The starting design is a 65-residue minibinder that lays two helices against a DUF3828 domain-containing protein from Arenimonas.

Target sequence: MLLATALLAAALPAMADNAILRLRQFLDAHGRQDGLPKGAEAVAIAPHLSAALNAAIESARAEQAAFVRDNPGEKPPYIEGKLFTSVLFEPFTAYAPVMPAGGCPAPRCVIRVDFVDAASSPDVAWHDEYVLVLEDDRWRIDDVHFRGGFDFGNHGSLRASLPAPVAR

Starting binder sequence: GVEEQIKEQRKAGRDLEAEFKAQMAAAGGSAEGEAEVKKDGQRRYEEIKDKLYALFMEQDRLEAQ

Here is the predicted structure of the unmutated complex.
Amino acid sequence: MLLATALLAAALPAMADNAILRLRQFLDAHGRQDGLPKGAEAVAIAPHLSAALNAAIESARAEQAAFVRDNPGEKPPYIEGKLFTSVLFEPFTAYAPVMPAGGCPAPRCVIRVDFVDAASSPDVAWHDEYVLVLEDDRWRIDDVHFRGGFDFGNHGSLRASLPAPVAR
Amino acid sequence: GVEEQIKEQRKAGRDLEAEFKAQMAAAGGSAEGEAEVKKDGQRRYEEIKDKLYALFMEQDRLEAQ
């Protein structure tokens, strides 16, 4: 009994990080910002993103800054529309992650999120797929696969739409 | 105000989506007709994005005051 109890206590590991919870934390922190994340929102979302995705966003910021410097008065890249979802113009008002049938085995999990914009008339609904990777024992967003099917919206994936991280 | 104009442009984006689908259907698989619908749709889409950019810049300017 004591040895079995001690083994059971030792066998109760720290619970594995919860991918759905991390995704909800990101979606709650990310709000409705257009373009590249900036200000307080950028600070809030960065811990939820993989190193690779953060680096790609930093490459996009560098490209944007160079464009603005070299082309004053012109519209810079990465300035309008939603970055992390298919719909470009309307923010979502509600979302619901869908647990994958096989769960989220390490080190990579793809989670469908159903979105609704109920402020539009009529309501607009779509879904996207969020690619999460396990880094330093925490699930982080590495990519978004755009599944909304809008003719005028984001297509393909977030990582494909951003520049490659700049070589050192 | 600026917020109302942003909402109008976002609605214009959804209207463009519906209008484009109808125009592509009306083109009936004609390569030339579909190309013209796509060209016009892309032009209108870029115009909406340019207007939104200008409105976002004005909104930021007003909030900084």

All structures and binding outcomes described here are computed, and none has been measured.

The site consists mostly of loops. On binder helix 1, R10 and R14 form salt bridges with target D34 and E90, while L16, E17, F20 and K21 gather around the target's F150–F152 loop. On helix 2, Y45, I48, K49 and L52 surround target F89. Farther along, Y53 rests against target K75, P76 and I79, and F56 against target D34, while D50 and D60 pair with target K75 and K38. Each round makes substitutions in the template, the best design so far.

## Round 1: E17V/F56L/D60S

The binder with E17V/F56L/D60S is predicted to bind less avidly than the template, which is retained. Binder E17 hydrogen-bonds to the backbone of target D151 and F152, something a valine side chain cannot do. Leucine offers target D34 less surface than phenylalanine, and serine lacks the charge to pair with target K38. The variant cannot be placed reliably, so these losses are inferred, and none can be singled out.

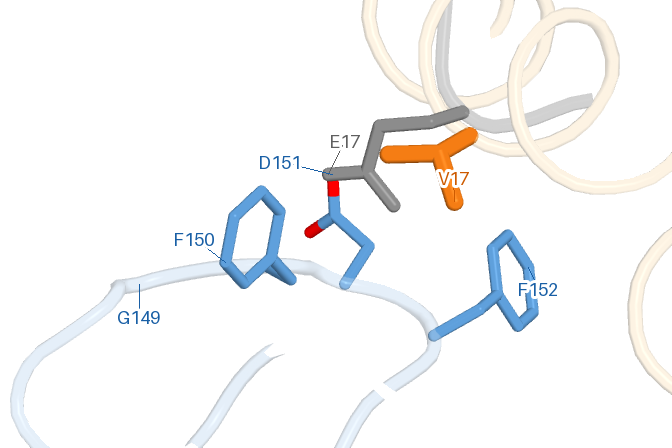
E17V, overlaid on the template's pose, with the old side chain in gray, the new one in orange and target G149, F150, D151 and F152 in blue. Dashes in these pictures mark polar contacts in a single prediction; the text goes by what most predictions agree on, which may be fewer bonds.

## Round 2: E17Q/K49Q/L52A/Y53R

The main point about E17Q/K49Q/L52A/Y53R is that it greatly weakens the predicted interaction, and the template stands. Glutamine keeps roughly the shape of binder E17 but removes its charge. The other substitutions alter the helix 2 face, where K49 and L52 meet target F89 and Y53 covers target K75, P76 and I79. With no dependable bound structure, the damage cannot be assigned to either helix.

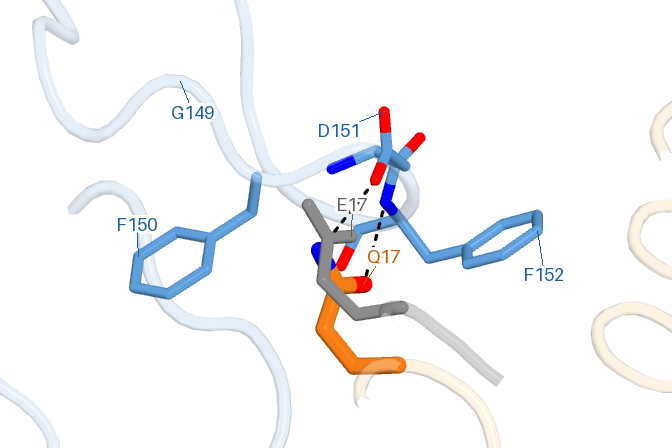
E17Q beside target G149, F150, D151 and F152.

## Round 3: Y45M

Y45M registers as possibly neutral for predicted affinity and is not adopted. Binder Y45 lies against target L88, F89 and F152. Methionine keeps the phenylalanine contacts but gives up L88, and binder L16 loses touch with target F152. A flexible hydrophobic chain apparently serves about as well as the ring, suggesting that the tyrosine hydroxyl is dispensable.

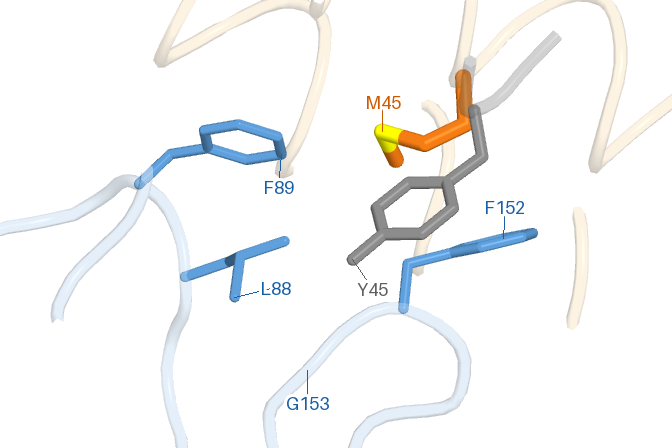
Y45M with target L88, F89, F152 and G153.

## Round 4: E17D

For E17D, the model expects binding to rise, and this variant becomes the template. Aspartate, shorter by one methylene, preserves the hydrogen bonds to the backbone of target D151 and F152 and adds packing against F152. Binder R14 and K21 also gain hydrogen bonds to the backbone of target F152 and G149, respectively.

The shorter acid may let this helix settle more closely against the loop. Either acid sits near the negative charge of target D151, but a carboxylate is a good acceptor for backbone NH groups, which plausibly outweighs the repulsion.

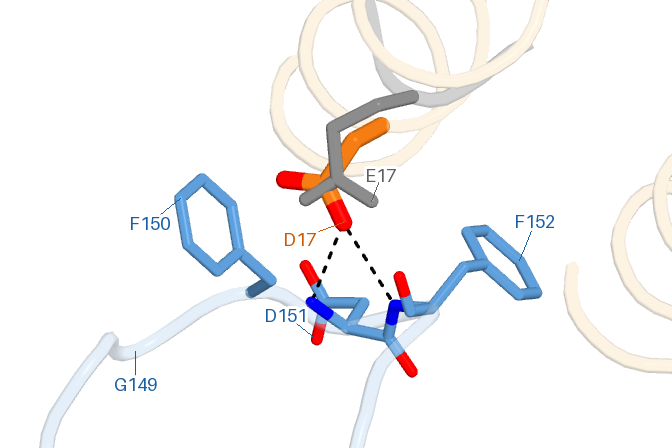
E17D beside target G149, F150, D151 and F152.

## Round 5: E32A

E32A is probably a neutral change in modelled binding and is not carried forward. Neither glutamate nor alanine makes a persistent target contact at this helix 2 position. Both suit a helix, so there is little reason for the interface to respond.

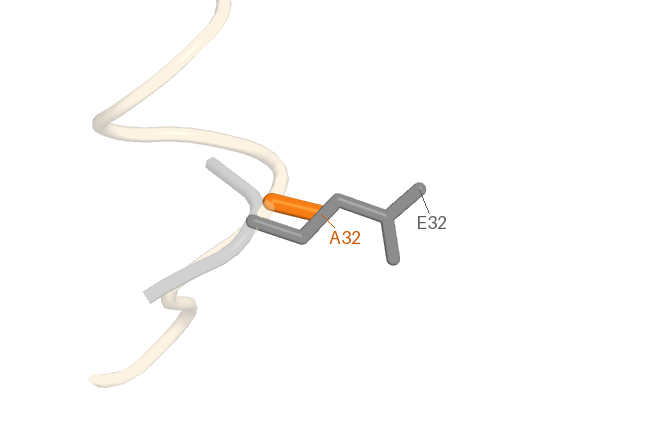
E32A, with no target residue near enough to be drawn.

## Round 6: D17E/Y45F/F56T/M57L

The D17E/Y45F/F56T/M57L variant is much like the template in predicted binding and does not replace it. Binder E17 keeps the backbone hydrogen bonds but loses packing against target F152. Binder R14 trades its bond to that residue for one to target S120 and loses packing against E90 and F150.

On helix 2, F45 gains contact with target F89, T56 gives it up, and position 57 stays out of the interface. Gains and losses may cancel, though their separate sizes are unknown.

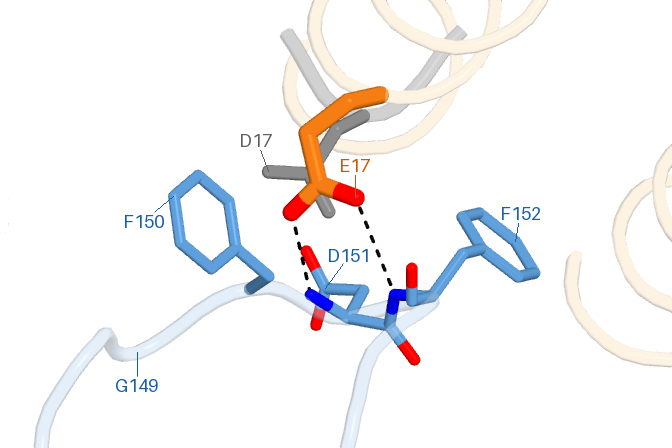
D17E with target G149, F150, D151 and F152.

## Round 7: R10Y/R14F/F56Y

With R10Y/R14F/F56Y, the binder is expected to bind less avidly, so the template is kept. The new rings all find target surface: Y10 against F89, E90 and P91, F14 against V87, E90, S120 and V124, and Y56 against D34. However, the arginines' hydrogen bonds to the backbone of target F89 and F152 disappear, along with the salt bridge to target E90. Aromatic packing seems a poor exchange for these polar interactions, although no substitution is tested alone.

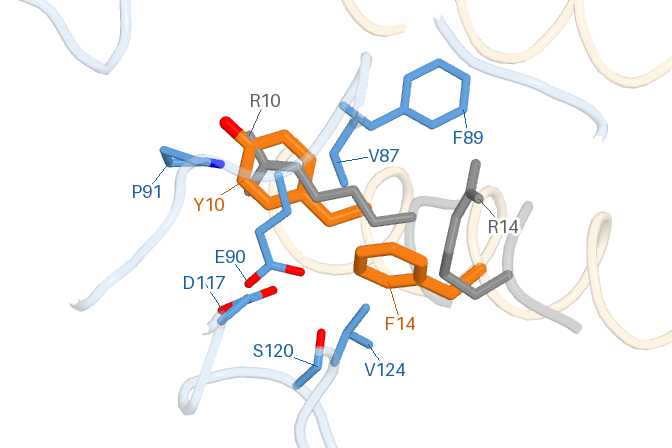
R14F and R10Y among target V87, F89, E90, P91, D117, S120 and V124.

## Round 8: K51R

What matters about K51R is that it weakens the computed interaction, and it is discarded. Neither side chain steadily engages the target, and the charge is conserved. Elsewhere, binder R10 loses contact with target P91 and binder K21 loses its bond to the G149 backbone, while binder Y53 gains contact with target P76. These indirect shifts do not clearly explain the result.

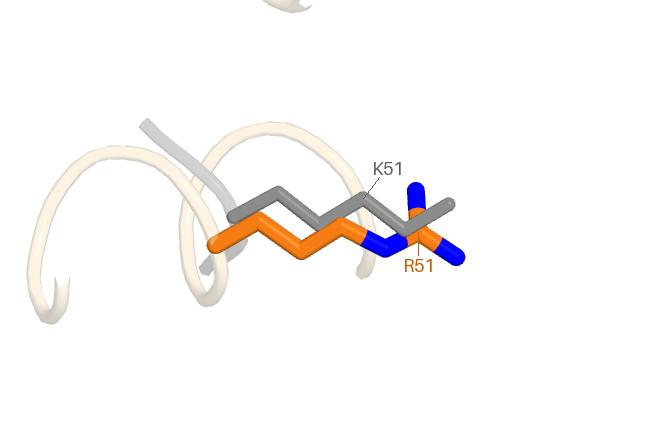
K51R, with no target residue close enough to appear.

## Round 9: R10K/R14Q/D17E

R10K/R14Q/D17E is flagged for a large loss of predicted affinity and is set aside. Binder K10 forms a salt bridge with target D34 but lacks arginine's hydrogen bond to the F89 backbone and its contact with P91. Binder Q14 still touches target E90, without the salt bridge or the reach to V124, F150 and F152. Binder E17 gives up packing against target F152. The loss may reflect several helix 1 attachments loosening together, despite some added packing by helix 2.

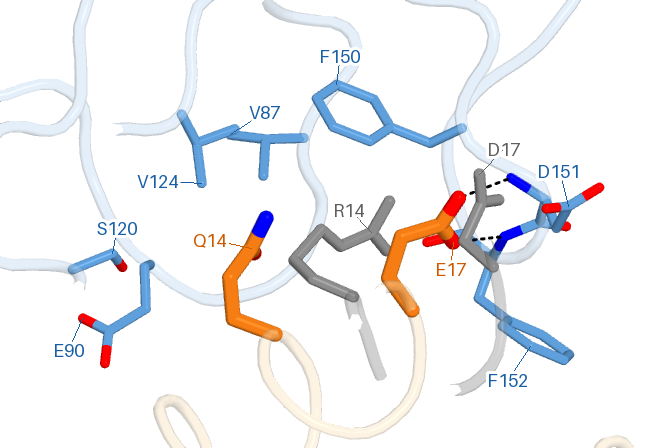
D17E and R14Q with target V87, E90, S120, V124, F150, D151 and F152.

## Round 10: D17Y

For D17Y, the model expects binding to fall sharply, and the template keeps its aspartate. That small acid fits against target F150–F152 and hydrogen-bonds to the loop's backbone. No trustworthy placement emerges for the variant, but a bulky, neutral ring is unlikely to reproduce this arrangement. Position 17 alone is evidently enough to upset the modelled complex.

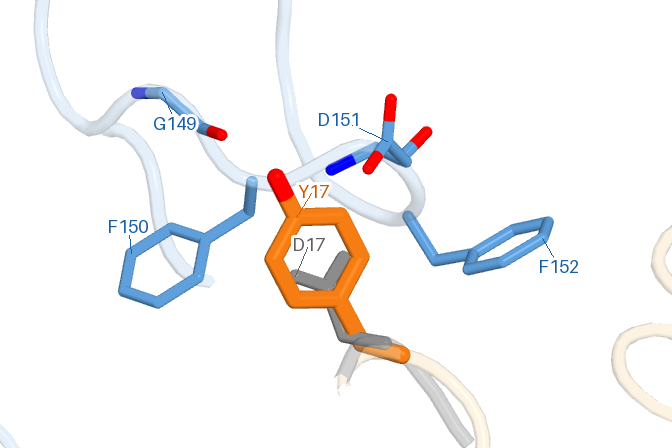
D17Y, overlaid on the template's pose, beside target G149, F150, D151 and F152.

## Round 11: D17E/G28E/Y45F/L52F

D17E/G28E/Y45F/L52F probably makes a better binder, by prediction, and all four substitutions enter the template. The altered residues keep their partners: binder E17 meets target F150–F152, F45 meets target L88 and F152, and F52 meets target F89. Binder E28, in a loop, makes no lasting contact.

Binder R14 gains a hydrogen bond to target S120 but loses its contact with F150, and both R14 and K21 lose their bonds to the target backbone. A broader aromatic surface against target F89 could help, but the contacts do not identify the source of the gain.

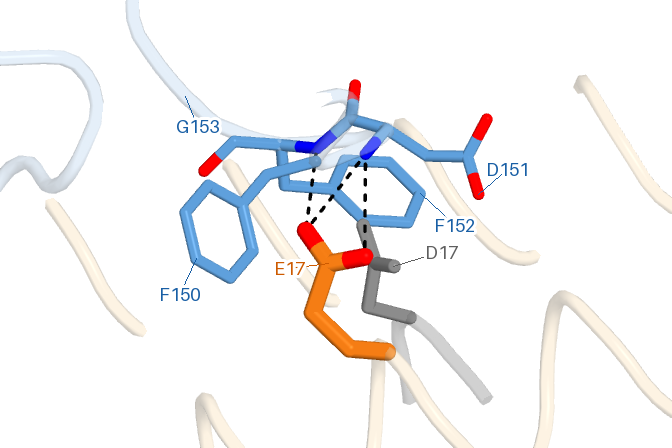
D17E beside target F150, D151, F152 and G153.

## Round 12: G13N/F56K/M57L

The G13N/F56K/M57L variant is a stronger predicted binder than the template and takes its place. Where glycine offered no side chain, binder N13 touches target F89 and hydrogen-bonds to the F152 backbone, linking the two main target loops. Binder K56 replaces packing against target D34 and F89 with a salt bridge to D34, and I48 regains contact with target F89. Binder L57 remains outside the interface. Both new polar interactions are plausible contributors, but this round cannot separate them.

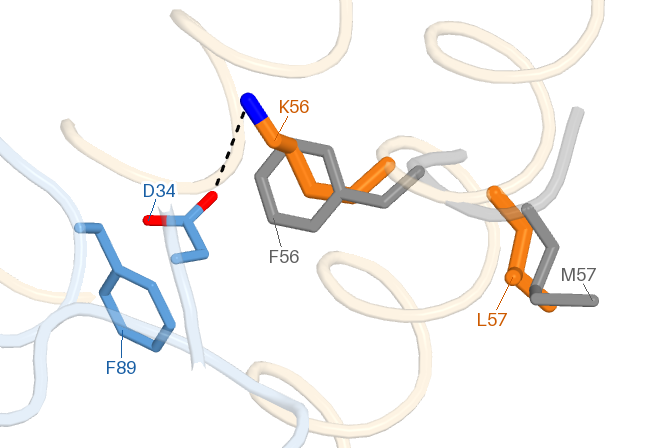
F56K and M57L with target D34 and F89.

## Round 13: E17I

The binder with E17I is predicted to bind far less avidly, and the template is unchanged. Isoleucine retains contact only with target F150. The hydrogen bonds to the backbone of target D151 and F152 vanish, as does the neighbouring bond from binder N13. Removing the like charge near D151 does not compensate, which supports the inference that the acid is valuable for holding the backbone.

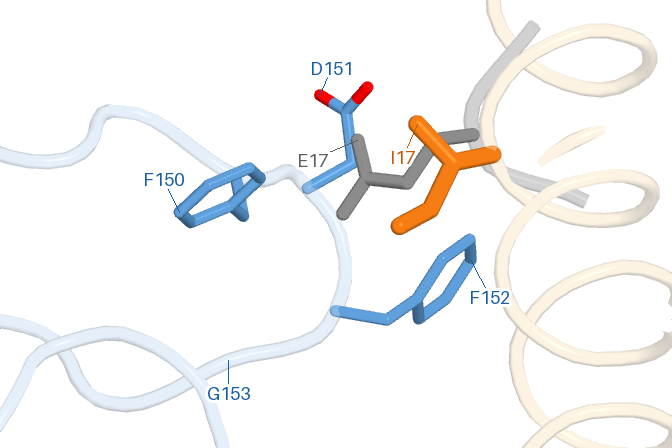
E17I with target F150, D151, F152 and G153.

## Round 14: R14Q/E17D/F52W

The finding for R14Q/E17D/F52W is that it leaves the predicted interaction about as strong, so the template stays. Binder Q14 replaces the salt bridge with hydrogen bonds to target E90 and S120. Binder D17 keeps its backbone bonds with less packing, while W52 extends beyond target F89 to D34, E80 and G81. Binder K11 also bonds to the backbone of target S121. The added contacts may offset the losses, and R14 appears replaceable in this setting.

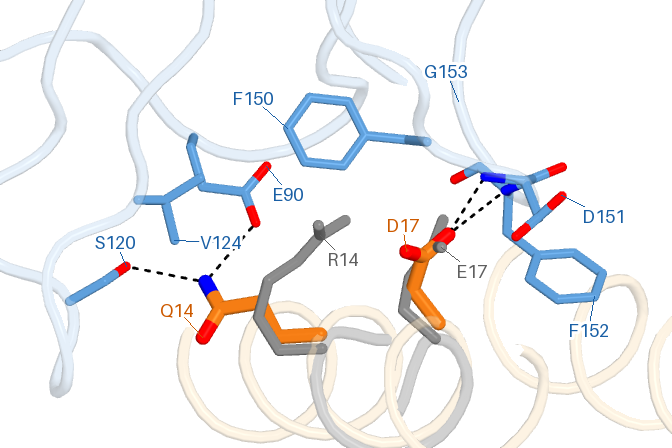
E17D and R14Q among target E90, S120, V124, F150, D151, F152 and G153.

## Round 15: R10S/E17A/F20E/F52P

R10S/E17A/F20E/F52P signals a large drop in computed affinity and is not kept. Its bound arrangement is uncertain, leaving only chemical inference. Serine lacks the reach of binder R10 toward target F89–P91, and alanine cannot make the hydrogen bonds of E17. F20E replaces a ring lying against target D151 and F152 with an acid that D151 could repel. Proline removes another ring from beside target F89 and may distort helix 2.

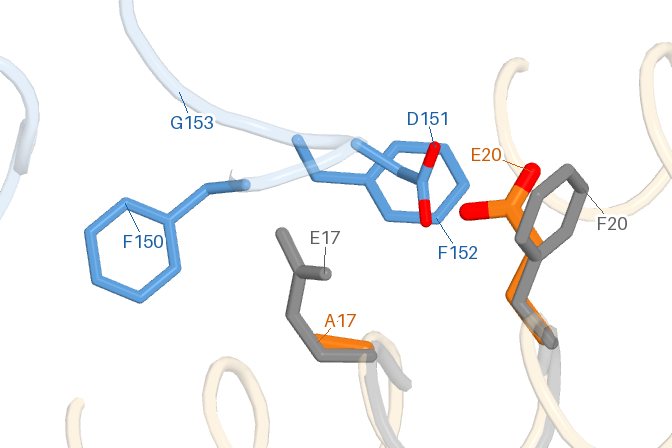
E17A and F20E, overlaid on the template's pose, with target F150, D151, F152 and G153.

## Round 16: K56T

For K56T, the model expects binding to hold, and the template retains lysine. Threonine only grazes target D34, so the salt bridge is lost at little apparent cost. This points toward G13N as the likelier source of the gain in round 12, although that substitution is never isolated.

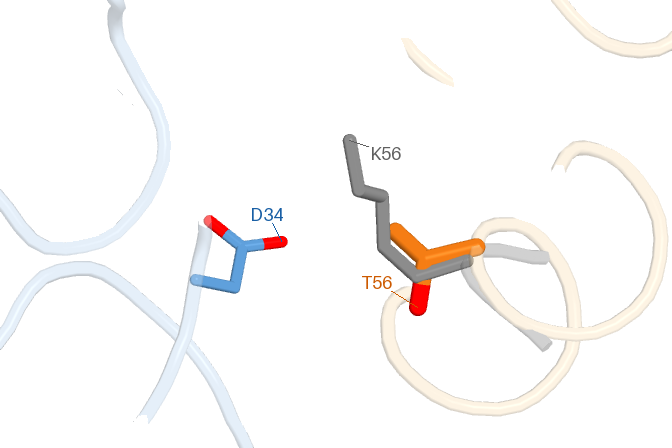
K56T beside target D34.

## The resulting interface

The best design overall comes from round 12 and carries G13N/G28E/Y45F/L52F/F56K/M57L, with position 17 back at its original glutamate. It is predicted to bind far better than the starting design, and its interface is modelled with confidence.

Final binder sequence: GVEEQIKEQRKANRDLEAEFKAQMAAAEGSAEGEAEVKKDGQRRFEEIKDKFYALKLEQDRLEAQ

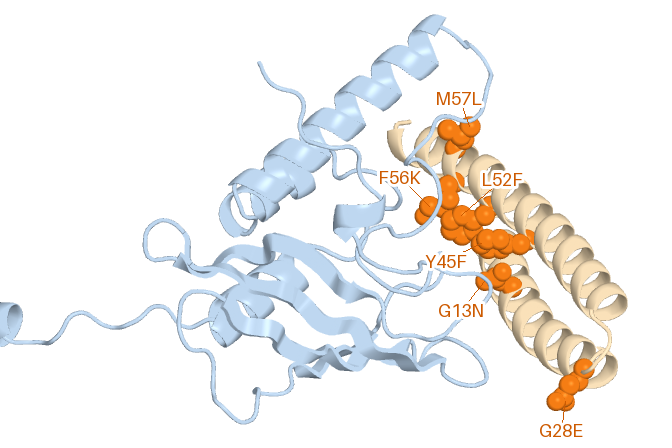
The final complex, with the target in pale blue, the binder in pale orange and side chains that differ from the start as orange spheres.

The predictions most clearly favor an acid at binder position 17, hydrogen-bonded to the backbone of target D151 and F152. Aspartate does better in the starting context, and glutamate serves in the best design. The favored helix 1 also has R10 at the target F89 backbone, R14 at target E90 and N13 between target F89 and F152, although the evidence for these comes from combined substitutions.

Around these polar anchors, the predictions favor hydrophobic cover for target F89 and F152, supplied by binder L16, F20, F45, I48 and F52. Position 45 tolerates methionine, and position 52 accommodates tryptophan alongside other changes. Binder K49, D50 and Y53 extend the interface over target E80, K75 and I79, while position 56 accepts lysine or threonine.

The clearest thing to avoid is a hydrophobic or aromatic residue at binder position 17. The predictions also disfavor the combinations that replace both R10 and R14, or that remove the acid at 17 while reducing the packing on helix 2.